# An antibody against a secreted actinomycete protein, swap by swap

The target was a secreted protein from Actinomycetes, or possibly one domain of it. The site was built mostly from loops, with an acidic stretch on one side and a patch rich in proline and other nonpolar residues on the other.

Target sequence: MSRPLLLLDVDGVLNPHGTTQPPVGYTEHHLFPEDEEPVRINPTHGAWITEASTVLDIAWATSWNDEANQLLAPLLHITPLPVITMPAPPFDPSDKIPLIAAYAQQRPAAWIDDLHTPEARSWAATRTNPTLLITADPTIGLTRDAIDHVIAWAKALDTPLTNP

The binder was an antibody Fv with a heavy chain (HC) and a light chain (LC).

Starting sequences: VH: EVQLVESGGGLVQPGGSLRLSCAASGFSISYFDIHWVRQAPGKGLEWVAYIDPEDDTTYYADSVKGRFTISADTSKNTAYLQMNSLRAEDTAVYYCARGGNRHVIPPGDALTLRYWGQGTLVTVSS VL: DIQMTQSPSSLSASVGDRVTITCRASQSNVYWVAWYQQKPGKAPKLLIYSSSFLQSGVPSRFSGSRSGTDFTLTISSLQPEDFATYYCQQHDRFPVTFGQGTKVEIK

Modelled complex:
């Protein structure tokens, strides 16, 4: 049985924005010299991703595409992850849905993003396989509670529906 | 300091042409999208044109398509709006504006208008 | 094309008032709105982008929110320098479109 998937966004999840100061635990990195705003990275997220990888297969679902592995993965101290190719901005956030669906196929999937459209919620609700949407606050980013939820959800998929 | 300075506005007869310039300083236009936005006297804002100077992708409002051409010269750090077949309804203050970040994203940030020039007045009178 | 309908067209307020301006998108798939302030004879100035994010250097009394197709700019305690015209702008897709504007005047 294929392991459940974790589909992971970057902006608003690993890279919070919209505030003048980074959240506690984040450091700022000017990875794109043409951008005014730095990328805000919390290296602790690398350990959380590594922990989640013991029970889920993780893929990038981000418009960063290959740059997530080239620029972000080293700062998080993780090995490269599979990349779901996304359109370049600007794009309709619902355009992620067919790409994620094609990648996930029949596998259980969790999707962490800072925006899930009504179409994304409908897609998740109508899938025959277990599907979990976690919507992050883009000013806060990924939380320990969110990653714990995904890990617990994934472990529950491996547990038979029987009494303890 | 990020600055955009428009020039080239003036009085022109209907059917005439003008070329507006947008001189940028404090950043390279190679890295940021450039927009033109106009405002008729006493009216609201109307988006006119867009260029991505990296690959020369352009978009135009329907009201100007076929008559106006946006361009960029990255070696001069300057964008241009060539306006042909001018009409009275083209009378406005023309602003150039710089788009937002292209990599550190909420999606669509390139379509925000983060920095604006002072504007240059174009008057088309018969 | 996405139409942005802004209301009210004008309002009168006193220094210290809470002011709310609403912009409604014509389509349900609009997620990101910017808000601009324009004073007479001046260029617009970005206040809010992506519906709720504060532009650098903008006072914290300005805030933005989204609920469905309704986007709101709020000024929590109006200051003398805030009397201006305000525009919303969707930045989801081309063509870029603005609301018609809201003039905030002294009561």

All structures and outcomes here were computed, and none was checked by experiment. Numbering runs sequentially along each chain, and residues without an HC or LC label belong to the target.

At the start, the heavy chain faced the acidic run from Glu34 to Glu37, while the light chain lay against Pro93, Leu115 and the area around His17. Each round was compared with the parent, the best design up to that point.

## The light chain loops and the base of CDR-H3

Round 1 changed LC Tyr31 to Lys, and predicted affinity was lower. The tyrosine, in CDR-L1, had rested against Pro93, Leu115 and Thr117. The variant could not be placed reliably, but a flexible, charged chain was probably a poor substitute for a ring on this largely nonpolar patch.

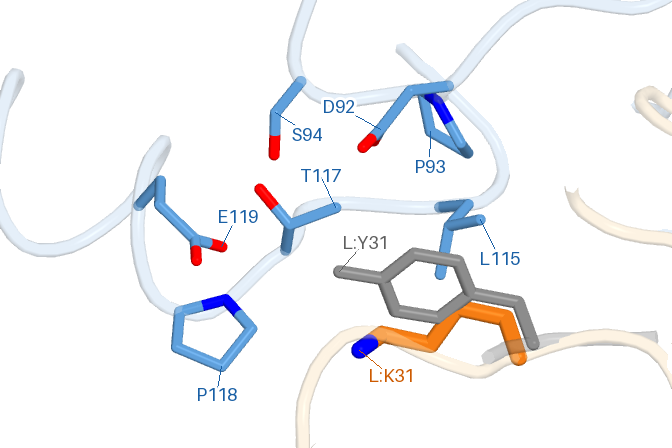
LC Tyr31 to Lys near Pro93, Leu115 and Thr117, with the old side chain gray, the new one orange and target residues blue. The close-ups each come from a single predicted structure, whose polar contacts are dashed; only those that persist from model to model count as bonds in the text.

Round 2 paired HC Tyr115 to Phe with LC Tyr31 to Asp, and the design ranked worse. HC Tyr115, at the end of CDR-H3, had hydrogen bonded to Glu36, which phenylalanine's side chain cannot do. Aspartate meanwhile put a charge in place of the light chain ring. With no dependable model of the complex, either swap could have been responsible.

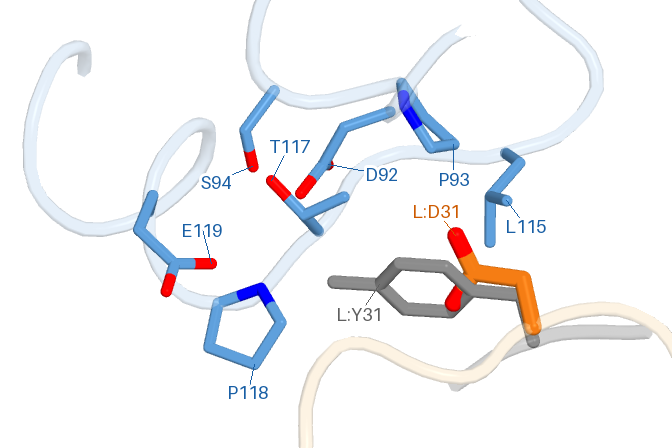
LC Tyr31 to Asp beside Pro93, Leu115 and Thr117.

In round 3, LC Phe53 to Trp and LC Leu54 to Val together weakened the modelled interaction. In CDR-L2, the phenylalanine had fitted against His17, Gly18, Pro138 and Thr139, while the leucine only grazed Gly18. Tryptophan may have been too bulky, though the variant's placement was uncertain and neither swap was tried alone.

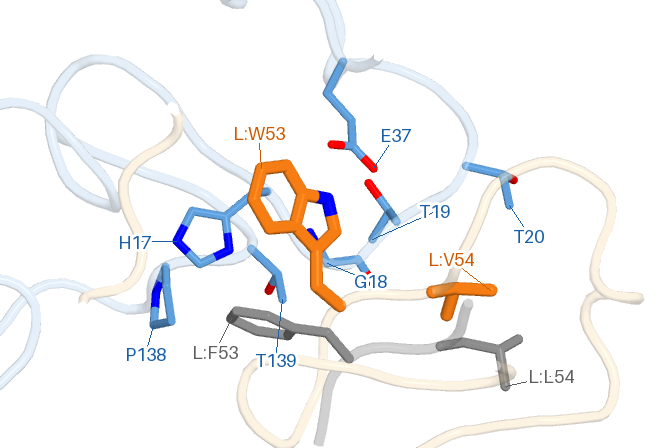
LC Phe53 to Trp and LC Leu54 to Val near His17, Gly18, Pro138 and Thr139.

## The middle of CDR-H3

Round 4 took HC Val104 to Asp, which ranked lower. Valine had leaned on the target's Phe32 and Val39, with its backbone hydrogen bonded to Asp35. No clear binding arrangement emerged, plausibly because a carboxylate suited neither those greasy neighbours nor the nearby acids.

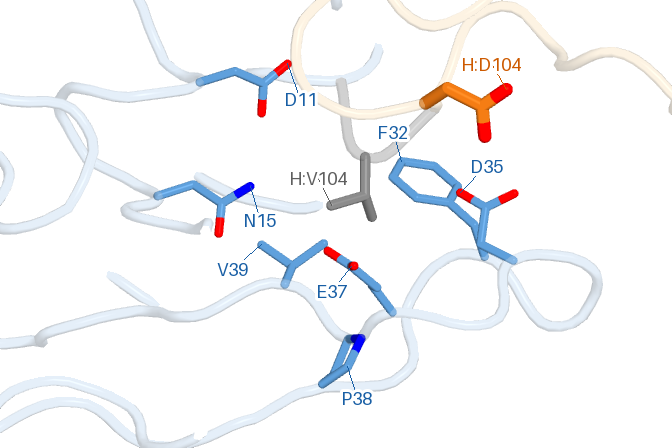
HC Val104 to Asp among the target's Phe32, Asp35 and Val39.

Round 5 combined HC Arg102 to Lys with HC Arg114 to Asn, and predicted affinity fell. HC Arg102 had bonded to Asp35 through its backbone, which lysine could in principle also do. Asparagine, however, could not reproduce the salt bridge from HC Arg114 to Glu37. That made it the likelier cause, although the model was too uncertain to tell.

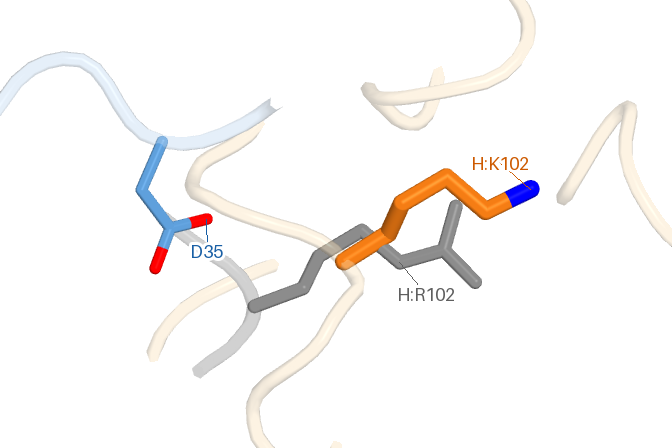
HC Arg102 to Lys next to Asp35.

Round 6 changed HC Val104 to Pro, and the design ranked far higher. Proline gave up valine's contacts with the target's Phe32, Val39 and Asp35 and settled against Pro89. Its neighbours shifted too: HC Asn101 gained a hydrogen bond to Glu37, and HC Ile105 met Asp11 and His17 as HC Pro106 left His17. Proline restricts the backbone, so it may have favored a loop shape that fitted better. This variant became the parent.

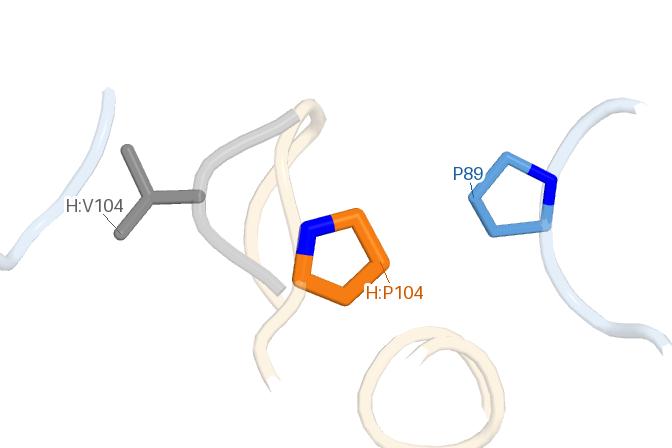
HC Val104 to Pro beside Pro89.

With HC Arg102 to His and HC His103 to Phe, round 7 ranked far worse. Both original residues had made backbone hydrogen bonds to Asp35, and HC His103 had also nestled against the target's Phe32 and Trp64. Phenylalanine kept a ring but lacked histidine's polar nitrogens. Whether that mattered was unclear, since the pair gave no trustworthy structure.

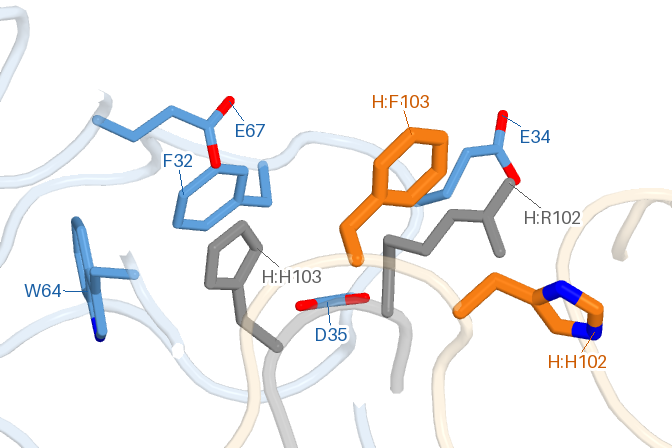
HC Arg102 to His and HC His103 to Phe near the target's Phe32, Asp35 and Trp64.

## The CDR1 loops and the flanks of CDR-H3

Round 8 tried LC Tyr31 to Phe, and predicted affinity was essentially unchanged. The ring stayed on Leu115 and Thr117 and traded Pro93 for Pro118. Set beside the charged replacements, this suggested that the ring mattered and the hydroxyl was dispensable. The parent kept its tyrosine.

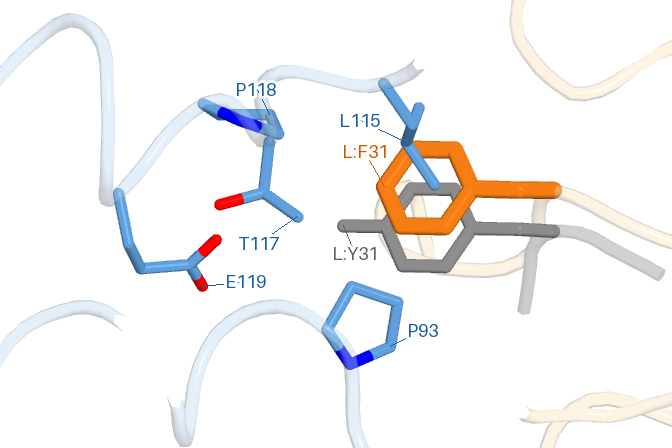
LC Tyr31 to Phe near Pro93, Leu115, Thr117 and Pro118.

Round 9 brought HC His103 to Leu and HC Arg114 to Lys, and the modelled interaction became much weaker. Leucine removed the ring that had lain against the target's Phe32 and Trp64. Lysine preserved the charge that had paired with Glu37, but with shorter reach. The complex was again poorly defined, so the two effects could not be separated.

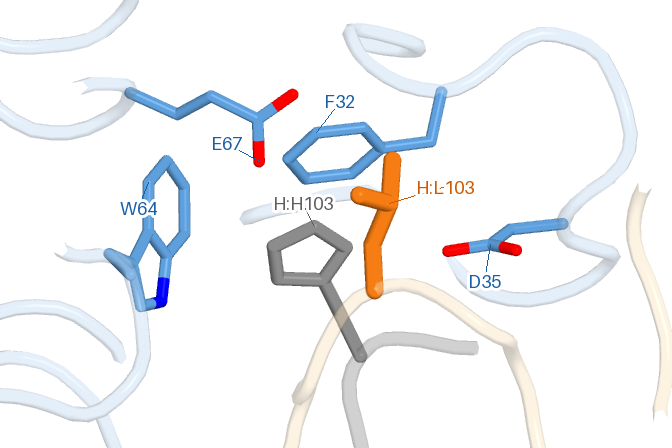
HC His103 to Leu near the target's Phe32, Asp35 and Trp64.

Round 10 made two swaps in CDR-H1, HC Ser28 to Tyr and HC Phe32 to Lys, and ranked lower. Serine had made no lasting contact, and tyrosine only brushed Glu34. Lysine retained the packing on Glu34, hydrogen bonded to its backbone and formed a salt bridge with Asp35. However, HC Tyr31 and HC Arg102 both lost their hold on Asp35. The new salt bridge may have cost more in displaced contacts than it supplied.

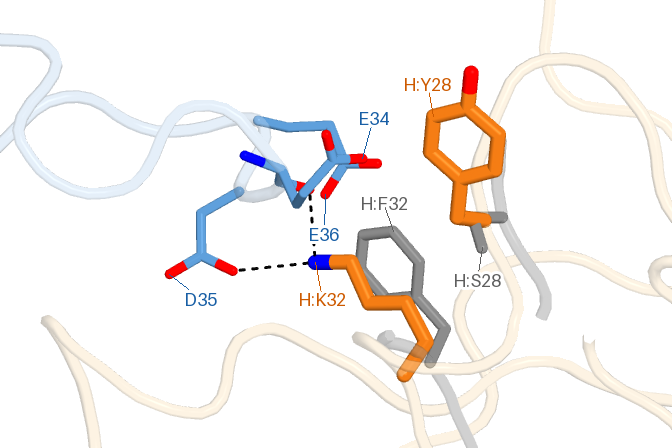
HC Ser28 to Tyr and HC Phe32 to Lys beside Glu34, Asp35 and Glu36.

In round 11, HC Arg102 to Asn and HC Gly108 to Ser raised predicted affinity. Neither new residue touched the target consistently, so the backbone bond to Asp35 and a faint contact with Pro90 disappeared. HC Tyr31 and HC Asn101 also loosened from Asp35. In exchange, the backbone of HC Ser28 bonded to Glu34, HC Tyr31 reached Pro33, and HC Pro106 returned to His17. The benefit seemed indirect, perhaps a resettling of the loops, and both swaps were carried forward.

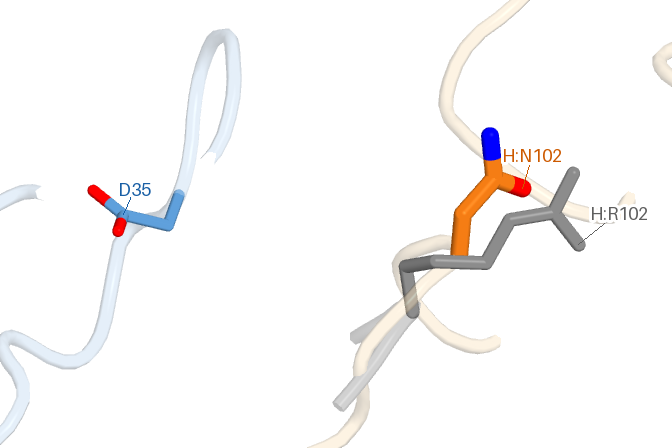
HC Arg102 to Asn near Asp35.

Round 12, HC Tyr115 to Asn with LC Tyr31 to Glu, ranked far lower. The heavy chain tyrosine had hydrogen bonded to Glu36, which the shorter asparagine might not reach. Glutamate again put a charge against Pro93, Leu115 and Thr117. No convincing complex was predicted, and although the drop fitted a preference for a ring on that patch, either swap could have contributed.

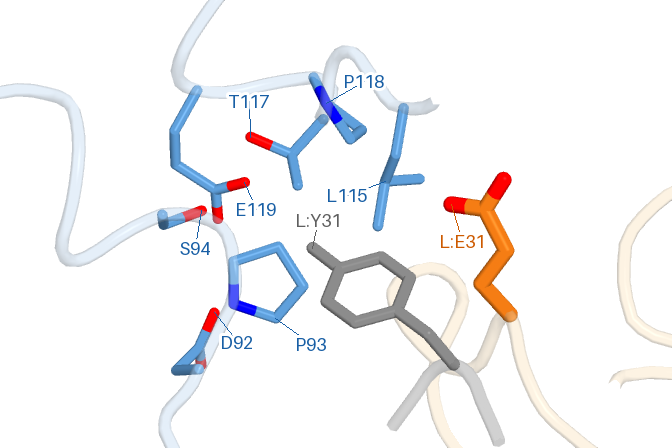
LC Tyr31 to Glu near Pro93, Leu115 and Thr117.

## CDR-H3 between the acidic loop and the proline patch

Round 13 changed HC Asn101 to Arg and HC Pro107 to Leu, and the modelled interaction grew stronger. Asparagine had only skimmed Pro33, Glu34 and Asp35, whereas arginine lay against the target's Phe32 and Asp35 and formed a salt bridge with the latter. Proline had touched Asp11 and Pro89, while leucine spread over Pro89, Pro90, Phe91 and Pro93. HC Pro104 also moved from Pro89 to the target's Phe32, Trp64 and Glu67. Each swap suited its surroundings, and both entered the parent.

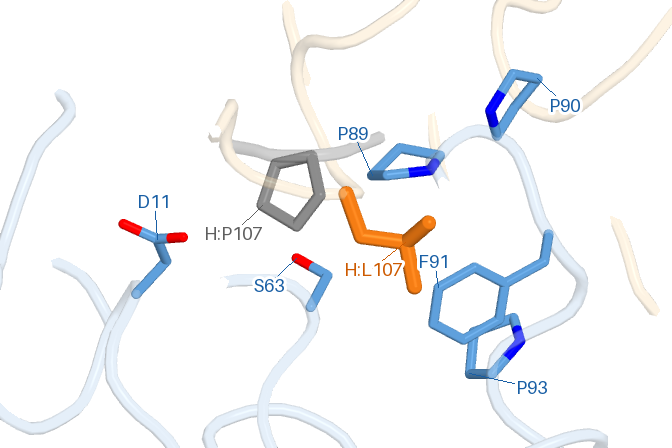
HC Pro107 to Leu against Pro89, Pro90, Phe91 and Pro93.

Predicted affinity dropped in round 14, with HC Arg101 to Phe and HC Pro104 to Asn. Phenylalanine still touched the target's Phe32 and Asp35, plus Glu34, but could form no salt bridge. Asparagine stayed against the target's Phe32 and Trp64 and hydrogen bonded to Glu67. HC Ser28 lost Glu34, and HC Tyr31 lost Pro33. The new bond apparently did not make up for the missing charge, the freer backbone, or both.

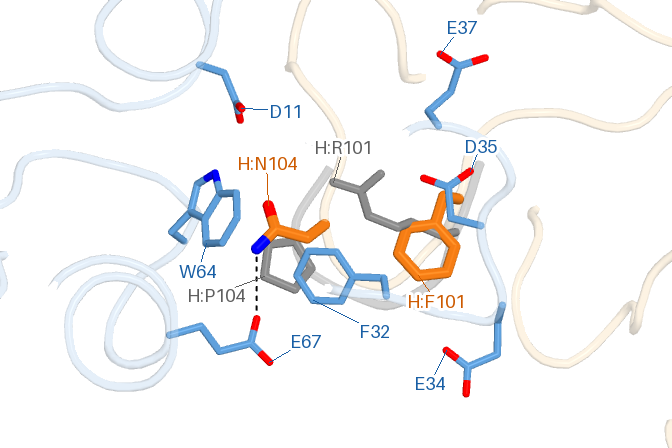
HC Arg101 to Phe and HC Pro104 to Asn near the target's Phe32, Asp35, Trp64 and Glu67.

Round 15 changed only HC Arg101 to Gly, and it ranked far worse. The salt bridge and packing shrank to a glancing contact with Asp35. HC Pro104 slipped from the target's Phe32 back to Pro89, and the CDR-H1 contacts from HC Ser28 to Glu34 and HC Tyr31 to Pro33 vanished. HC Ile105 gained Asp11 and HC Arg114 gained Glu36, without rescuing the design. Arginine thus seemed to anchor the surrounding loops, though glycine's flexibility may have added to the loss.

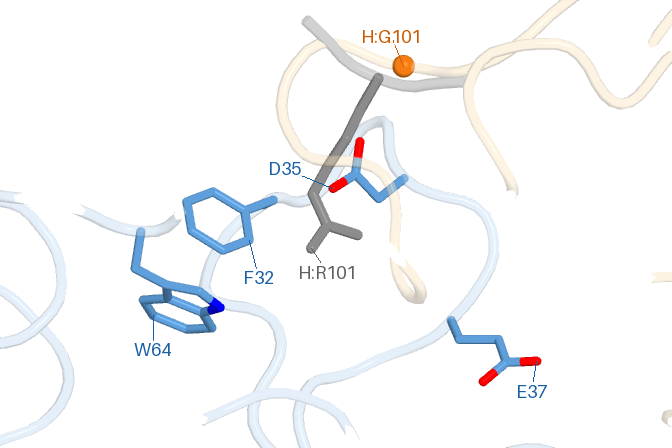
HC Arg101 to Gly near the target's Phe32, Asp35 and Trp64.

## The whole interface

The best design came from round 13 and ranked far above the start, with a confidently predicted interface. It carried HC Asn101 to Arg, Arg102 to Asn, Val104 to Pro, Pro107 to Leu and Gly108 to Ser, with the light chain unchanged.

Final sequences: VH: EVQLVESGGGLVQPGGSLRLSCAASGFSISYFDIHWVRQAPGKGLEWVAYIDPEDDTTYYADSVKGRFTISADTSKNTAYLQMNSLRAEDTAVYYCARGGRNHPIPLSDALTLRYWGQGTLVTVSS VL: DIQMTQSPSSLSASVGDRVTITCRASQSNVYWVAWYQQKPGKAPKLLIYSSSFLQSGVPSRFSGSRSGTDFTLTISSLQPEDFATYYCQQHDRFPVTFGQGTKVEIK

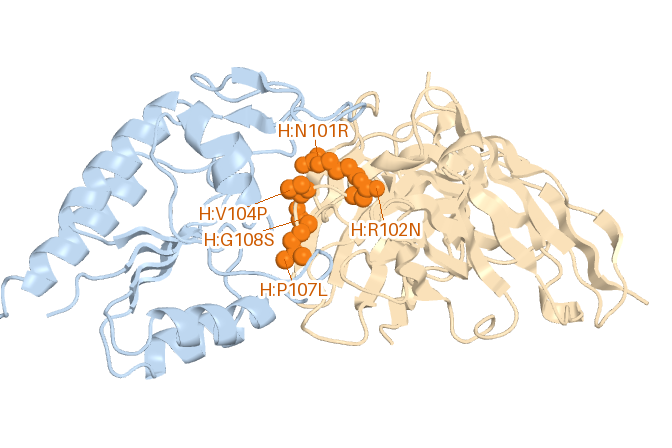
The final complex, with the target pale blue, the binder pale orange and the side chains that differ from the start as orange spheres.

The predictions favored arginines facing the target's acids: HC Arg101 at Asp35, HC Arg98 at Glu36 and LC Arg93 at Asp92. They favored proline at HC 104, beside the target's Phe32 and Trp64, and nonpolar cover for the Pro89 to Pro93 stretch, where HC Leu107 and HC Leu111 sat. On the light chain, they preferred an aromatic ring at LC 31, with tyrosine and phenylalanine about equal, while LC Trp32 and LC Phe53 supplied further packing.

The predictions argued against a charge at LC 31, aspartate at HC 104 and glycine at HC 101. Replacing HC His103, HC Arg114, HC Tyr115 or LC Phe53 also looked risky, though each was only changed as part of a pair. Even beside the acidic loop, an added salt bridge was not enough when neighbouring contacts were lost with it.